# Substitutions in a nanobody directed at a RelE/ParE family toxin

The starting design is a 125-residue nanobody (VHH) that sits across a strand and neighbouring helices of its target, a RelE/ParE family toxin from a type II toxin-antitoxin system. Every structure and binding outcome described here is a computational prediction rather than a measurement.

Target sequence: MSFKIKFSKNLEEILRRLKRKDYALFLRIQKKIIQISNSDEVSIQHFKNLRGDLSNYKRVHIGHFVLLFRVEGNTIIFEDFRHHDKAYQR

Starting nanobody sequence: QVQLQESGGGLVQAGGSLRLSCTTSGFTSNRYFISWFRQAPGEEREFVGAIYVSLGFTDYADSVEGRFTISRDNAKNTFYLQMNSLKTEDTAVYYCARILIDRGRPNNPRGVDVWGQGTQVTVSS

In silico complex, binder last:
């Protein structure tokens, strides 16, 4: 079973900026997104969730940053990319 | 009207290189994949690789990883499939295709909303 994928408009804007300003980081994020997108229903549950009000969001670390995504039905939605220290901000 | 047209197919010896083009017209958005598929006689269409146009993300089938590269001409709506180190098993009709991001994954031919006509690639030993 394979997931559909979506990107939030906010994340797309962040990634377009990173492609221009930090291409190495952009490529690391690309690799991680592809890895996550190839998950099945079992393996995707191994990604850790945020706590509290954001508990529907899953996260993965990329250096000092986190990539936030969530699973809604058969779709993975990549939502945000932010510094680790800001990962729990609303 | 949305259209895709492939070109650049031909006969090439094993170990050689070939570049296919996919010219797009009528597109008003960038939230789609351009995917390449190939089909040998009697077989189903096999995923080769794709680019998510909005971000430039690329992905490839394992059988072509490291040998094939997808790129885009920023001045035009043309996408390229650069095929290096060609093998006889790469012989097929190659299709470019559009898949809207909200309809499915780039490697699923059932999600294609526009197909090109195909271009023959023949790799001789």
């Amino acid at each position: 079973m394979s997931f559909k994928i979506k990107f939030s408009k906010n994340l797309e804007e962040i990634l377009r900026r990173l492609k221009r300003k930090d291409y190495a980081l952009f490529l690391r994020i690309q690799k991680k997104i592809i890895q996550i997108s190839n998950s099945d229903e079992v393996s995707i549950q191994h990604f850790k969730n945020l706590r509290g009000d954001l508990s529907n969001y899953k996260r993965v670390h990329i250096g000092h940053f986190v990539l936030l995504f969530r699973v809604e039905g058969n779709t993975i939605i990549f939502e945000d990319f932010r510094h680790h220290d800001k990962a729990y901000q609303r | 009207q949305v259209q895709l047209q492939e070109s650049g197919g031909g006969l090439v010896q094993a170990g050689g290189s070939l570049r296919l083009s996919c010219t797009t017209s009528g597109f008003t958005s960038n939230r789609y994949f351009i995917s390449w598929f190939r089909q040998a006689p009697g077989e189903e269409r096999e995923f080769v690789g794709a680019i998510y146009v909005s971000l430039g993300f690329t992905d490839y089938a394992d059988s072509v990883e490291g040998r094939f590269t997808i790129s885009r001409d920023n001045a035009k709506n043309t996408f390229y499939l650069q095929m290096n180190s060609l093998k006889t098993e790469d012989t097929a009709v190659y299709y470019c295709a559009r898949i809207l991001i909200d309809r499915g994954r780039p490697n699923n031919p059932r999600g294609v909303d526009v197909w090109g006509q195909g271009t023959q690639v023949t790799v001789s030993s």

Residues are numbered sequentially along each chain, without an antibody numbering scheme. In CDR1, R31 hydrogen-bonds to the backbone of target F7 and forms a salt bridge with target E12. In CDR2, Y52, L55 and F57 gather around target F7, with L55 also reaching the toxin's L15 and F57 its F26, Q30 and I33. Binder S54 hydrogen-bonds to target E12 and R16. In CDR3, I101 rests against target F7, while R105 lies against target S2 and hydrogen-bonds to target N38.

Each variant is made from, and compared with, the parent sequence, meaning the best design up to that point. A substitution is carried forward only if it is expected to help.

## N30->Q

The CDR1 substitution N30->Q is expected to make no real difference. The asparagine only grazes target R16, and the longer glutamine finds no lasting partner. Neither amide appears to contribute much at this edge of the interface.

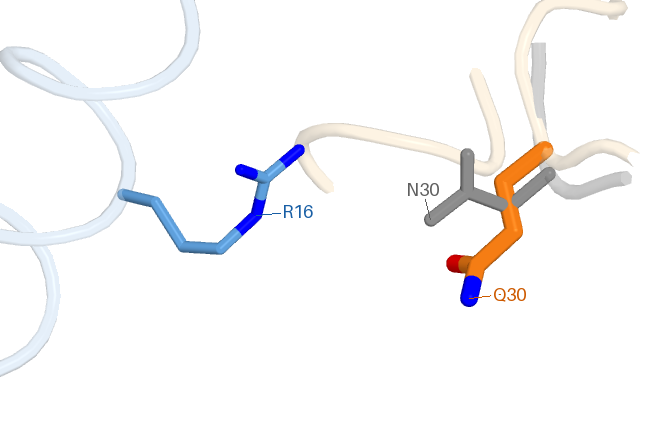
N30->Q beside target R16, with the old side chain in gray, the new one in orange and the target in blue. Only one of the repeated predictions is pictured each time, with dashes for its possible hydrogen bonds; some don't hold up in repeat predictions, and the text doesn't count them.

## P106->R

In CDR3, P106->R is expected to help greatly. Proline has no stable contact with the toxin, whereas arginine hydrogen-bonds to S37 and N38 on a target helix. Next door, binder R105 gains packing against target M1 and K4 and a hydrogen bond to the backbone of target S2. A long hydrogen-bond donor seems both to reach the helix and to settle the loop against the toxin's N-terminus. This variant becomes the parent sequence.

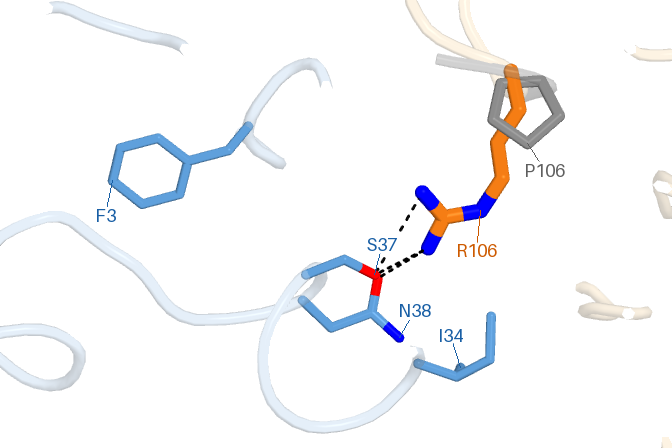
P106->R with target F3, I34, S37 and N38.

## D102->N

D102->N leaves predicted binding about where it was. The aspartate's marginal contact with target K6 disappears, as does the packing of binder R105 against target M1. Since removing the negative charge costs so little, any attraction to the lysine is probably weak.

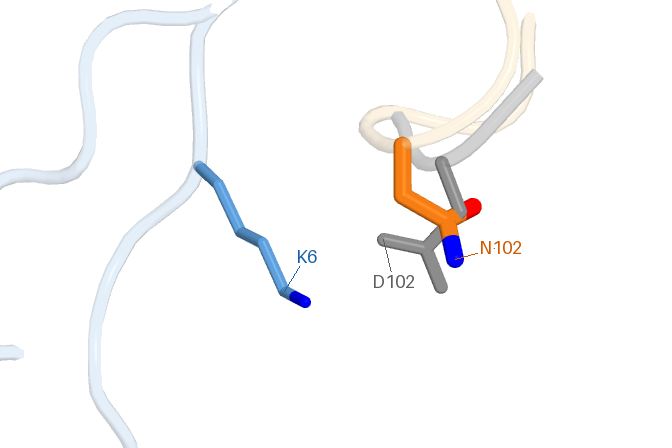
D102->N near target K6.

## I101->L

Little change is expected from I101->L. In the parent sequence, isoleucine lies against I5 and F7 of the target strand, and leucine keeps only the I5 contact. Packing against F7 from this position therefore looks dispensable.

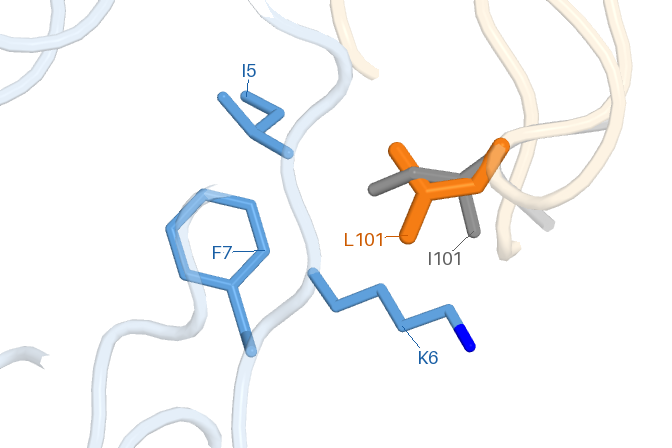
I101->L with target I5, K6 and F7.

## G104->R

G104->R is expected to hurt. Arginine, like glycine, only brushes target K4, and binder R106 loses its hydrogen bond to target S37. A bulky positive side chain, placed near a target lysine and just ahead of two binder arginines, may disturb the loop while offering nothing in return.

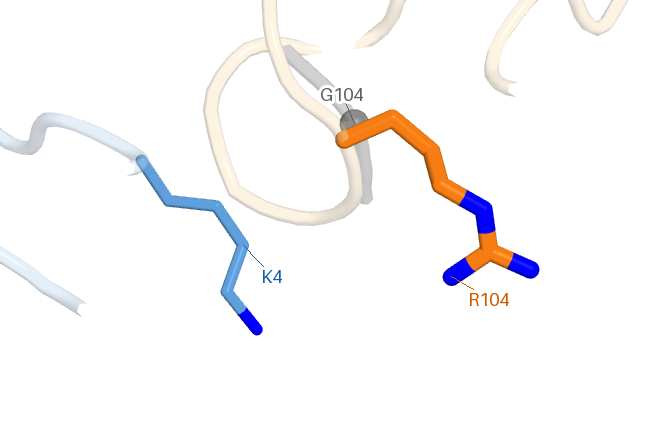
G104->R beside target K4.

## D102->E

The substitution D102->E is expected to be neutral. Lengthening the acidic side chain exchanges a glancing contact with target K6 for an equally faint one with target K4. No salt bridge forms, which again suggests that this position is peripheral.

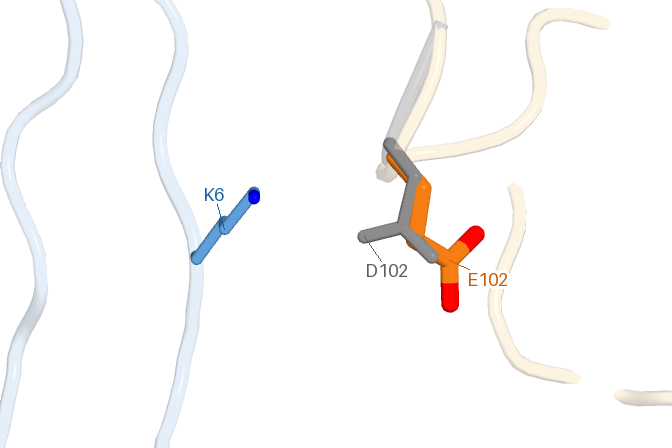
D102->E near target K6.

## N107->I

N107->I is expected to hurt badly. The asparagine hydrogen-bonds to target S2, while isoleucine merely skims target I5. Packing is also lost in all three binder loops, between F33 and target I5, L55 and target F7, and R105 and target M1. Losses this widespread suggest that replacing the polar anchor with a beta-branched side chain shifts the seating of the whole nanobody.

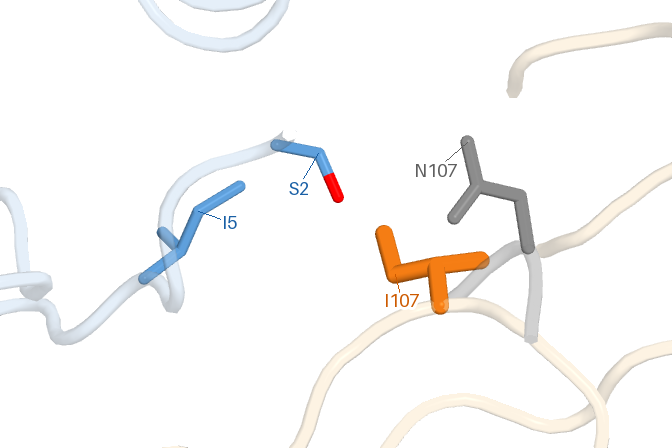
N107->I with target S2 and I5.

## N107->L

At the same position, N107->L is expected to hurt, though less than isoleucine. Leucine rests against target S2, but its side chain cannot make the hydrogen bond. Binder I101 gains contact with target K6, while binder R106 loses its bond to target S37. Both hydrophobic replacements point to a need for polarity here, with leucine's shape perhaps easier to accommodate.

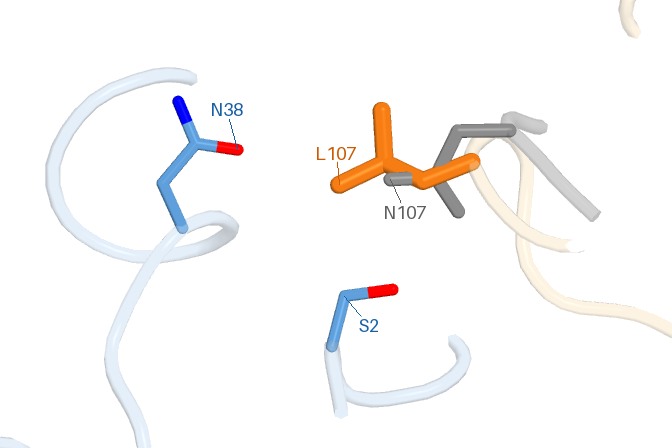
N107->L with target S2 and N38.

## S54->W

In CDR2, S54->W is expected to hurt severely. The serine hydroxyl hydrogen-bonds to target E12 and R16, one helical turn apart. With tryptophan, the nanobody cannot be placed reliably on the toxin, so its new contacts are unknown. The large indole may simply not fit against this helix.

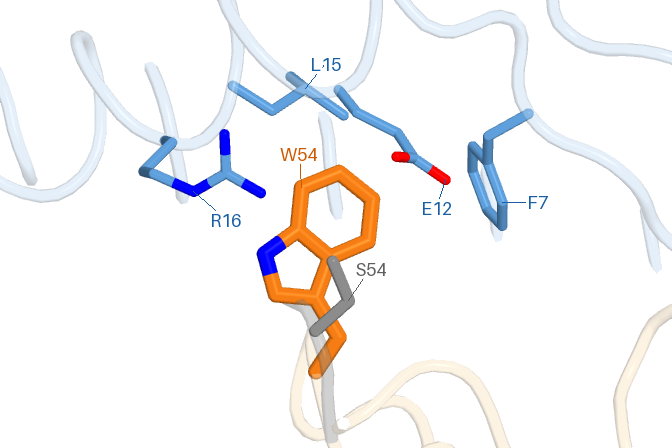
S54->W with target F7, E12, L15 and R16.

## D59->E

D59->E is expected neither to help nor to hurt. Glutamate keeps the aspartate's packing against target I34 and adds a hydrogen bond to target N38. Meanwhile, binder R106 gives up its bond to target S37 and gains one to the backbone of target F3. The polar network seems to be rearranged without a net gain.

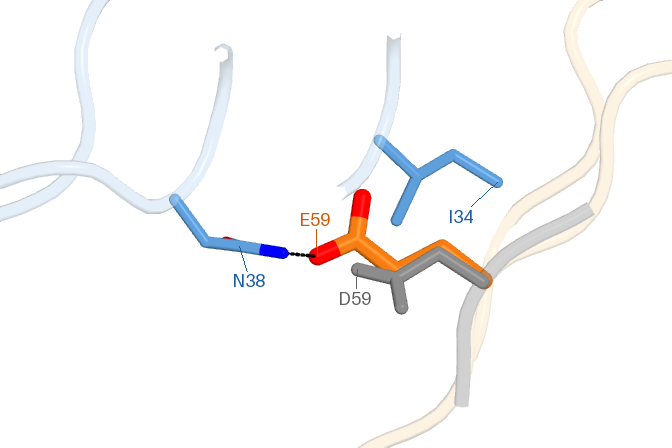
D59->E with target I34 and N38.

## I101->N

The CDR3 substitution I101->N is expected to help. Isoleucine's packing against target I5 and F7 gives way to a hydrogen bond between asparagine and the backbone of I5. An accessible strand can offer unpaired backbone groups, and an amide that satisfies one plausibly suits this site better than either isoleucine or leucine. N101 joins R106 in the parent sequence.

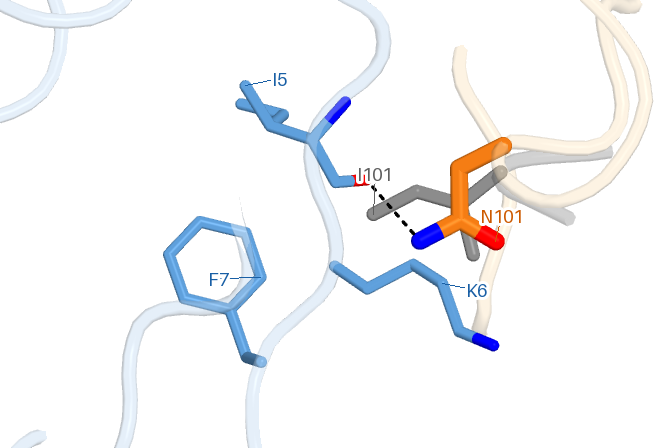
I101->N with target I5, K6 and F7.

## F57->W

F57->W is expected to hurt considerably. Tryptophan touches the same target residues as phenylalanine now does: F7, L15, F26, Q30 and I33. Elsewhere, binder N101 loses its bond to the backbone of target I5, and binder L55 and R105 part from target F7 and M1, respectively. New packing by binder Y52, N101 and R105 does not make up the difference. The larger ring probably fits only by displacing the surrounding interface.

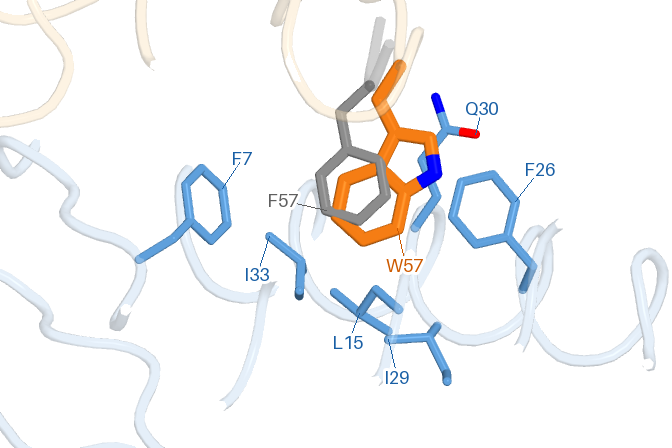
F57->W among target F7, L15, F26, I29, Q30 and I33.

## F57->I

At the same position, F57->I is expected to help. Isoleucine retains contact with target F7, F26 and Q30, lets go of L15 and I33, and picks up I34. Taken with the tryptophan result, this suggests that the largely hydrophobic patch prefers a compact side chain and does not need an aromatic one. The parent sequence now carries I57, N101 and R106.

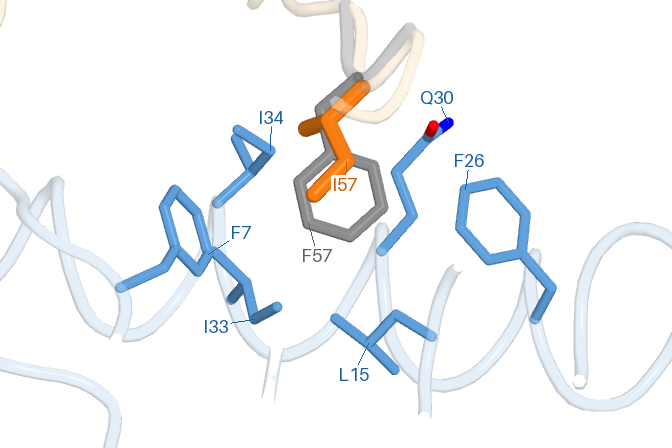
F57->I among target F7, L15, F26, Q30, I33 and I34.

## D59->L

D59->L is expected to hurt markedly, although leucine lies against target I34 just as aspartate does. The backbone of binder T58 loses its hydrogen bond to target Q30, and binder R105 loses packing against target S2. Binder N101 moves its bond from the backbone of target I5 to that of F7, while binder R31 and Y52 gain packing against target E12. Because glutamate is tolerated, a carboxylate here may help hold the interface in register.

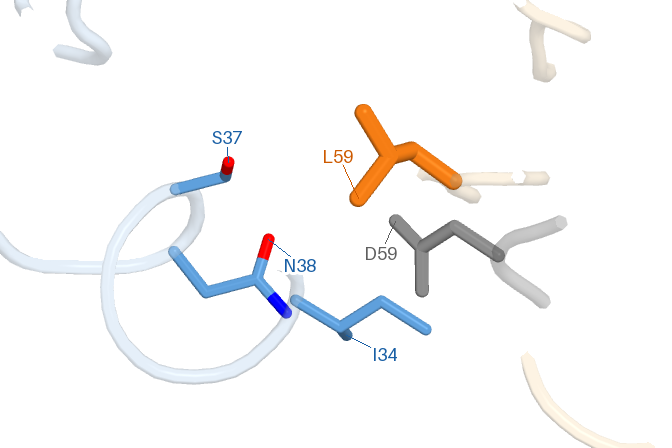
D59->L with target I34, S37 and N38.

## S54->Y

No appreciable change is expected from S54->Y. Tyrosine replaces serine's hydrogen bonds to target E12 and R16 with packing against the same pair. Binder L55 also gains contact with R16, while binder R31 loses its bond to the backbone of target F7. The exchange appears roughly even, so tryptophan's difficulty probably lies in its wider double ring, since a single ring is accepted.

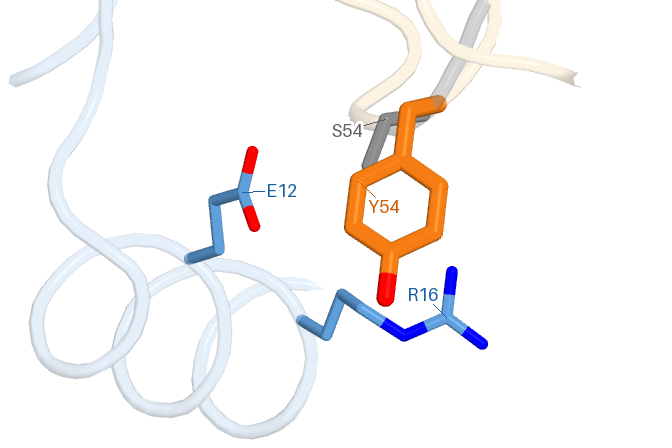
S54->Y with target E12 and R16.

## L55->D

The CDR2 substitution L55->D is expected to hurt greatly. Leucine nestles against target F7, E12 and L15, and its backbone hydrogen-bonds to target K19. The aspartate variant yields no trustworthy model of the complex. A likely reason is that it removes hydrophobic packing and puts a negative charge beside nonpolar residues and the acidic E12.

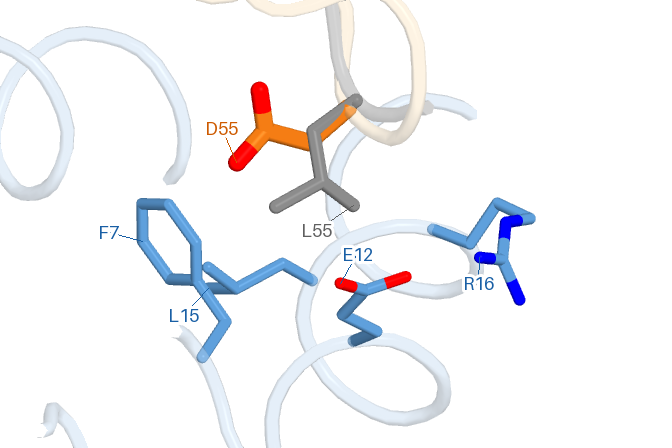
L55->D laid onto the parent sequence's pose, with target F7, E12, L15 and R16.

## N101->I

N101->I, which restores the starting residue, is expected to hurt substantially. Packing against target I5 and F7 returns at the cost of the hydrogen bond to the I5 backbone. Binder R31 also loses its bond to the backbone of target F7, and binder R106 its bond to target S37. The penalty exceeds the earlier benefit of asparagine, perhaps because the design depends more on it once I57 is present.

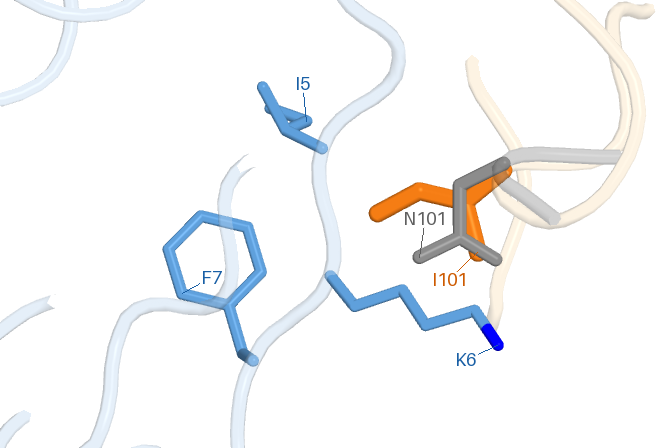
N101->I with target I5, K6 and F7.

## G104->A

With G104->A, predicted binding is essentially unchanged. Alanine, like glycine, makes only faint contact with target K4. The loop evidently accepts a methyl group, suggesting that arginine's penalty comes from its size or charge more than from the loss of glycine's flexibility.

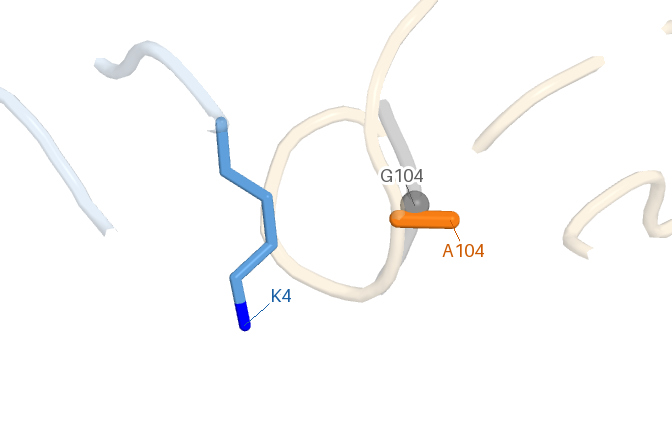
G104->A beside target K4.

## F57->I/I101->N/P106->R

The best design overall carries F57->I/I101->N/P106->R. Together, these substitutions are expected to help greatly relative to the starting design, and the interface is modelled with confidence.

Final nanobody sequence: QVQLQESGGGLVQAGGSLRLSCTTSGFTSNRYFISWFRQAPGEEREFVGAIYVSLGITDYADSVEGRFTISRDNAKNTFYLQMNSLKTEDTAVYYCARILNDRGRRNNPRGVDVWGQGTQVTVSS

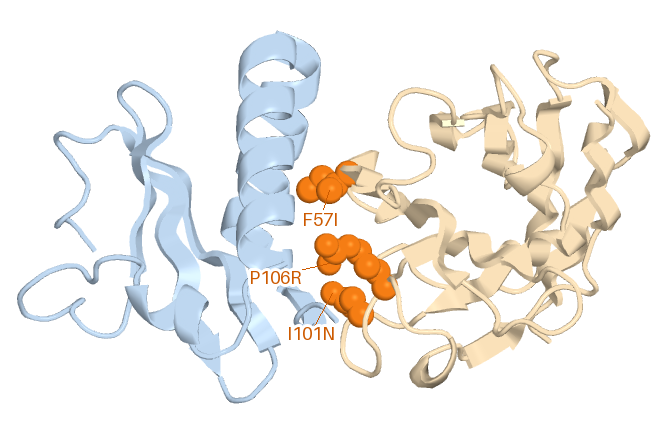
The final complex, with the target in pale blue, the nanobody in pale orange and the side chains of F57->I/I101->N/P106->R as orange spheres.

Against this toxin, the predictions favor a compact hydrophobic centre surrounded by well-placed polar groups. Binder Y52, L55 and I57 form that centre around target F7 and the adjacent helices, with binder F33 against target I5. Position 55 appears to need a nonpolar side chain, and at position 57 isoleucine is preferred to either aromatic residue tried. Alongside, binder R31, Y52 and S54 make polar contacts with target E12.

In CDR3, the predictions favor hydrogen bonding: asparagine at 101 for the backbone of target I5, arginine at 106 for target S37 and N38, and asparagine at 107 for target S2, while R105 and N108 cover the toxin's N-terminus. Binder position 59 does well with either acidic residue. Positions 30, 102 and 104 accept conservative substitutions without benefit.

The predictions argue against tryptophan at binder positions 54 and 57, aspartate at 55, arginine at 104, and aliphatic side chains in place of the polar ones at 59, 101 and 107. Several of these keep or add local packing while disrupting contacts elsewhere, so a substitution is best judged by its modelled effect on the whole interface.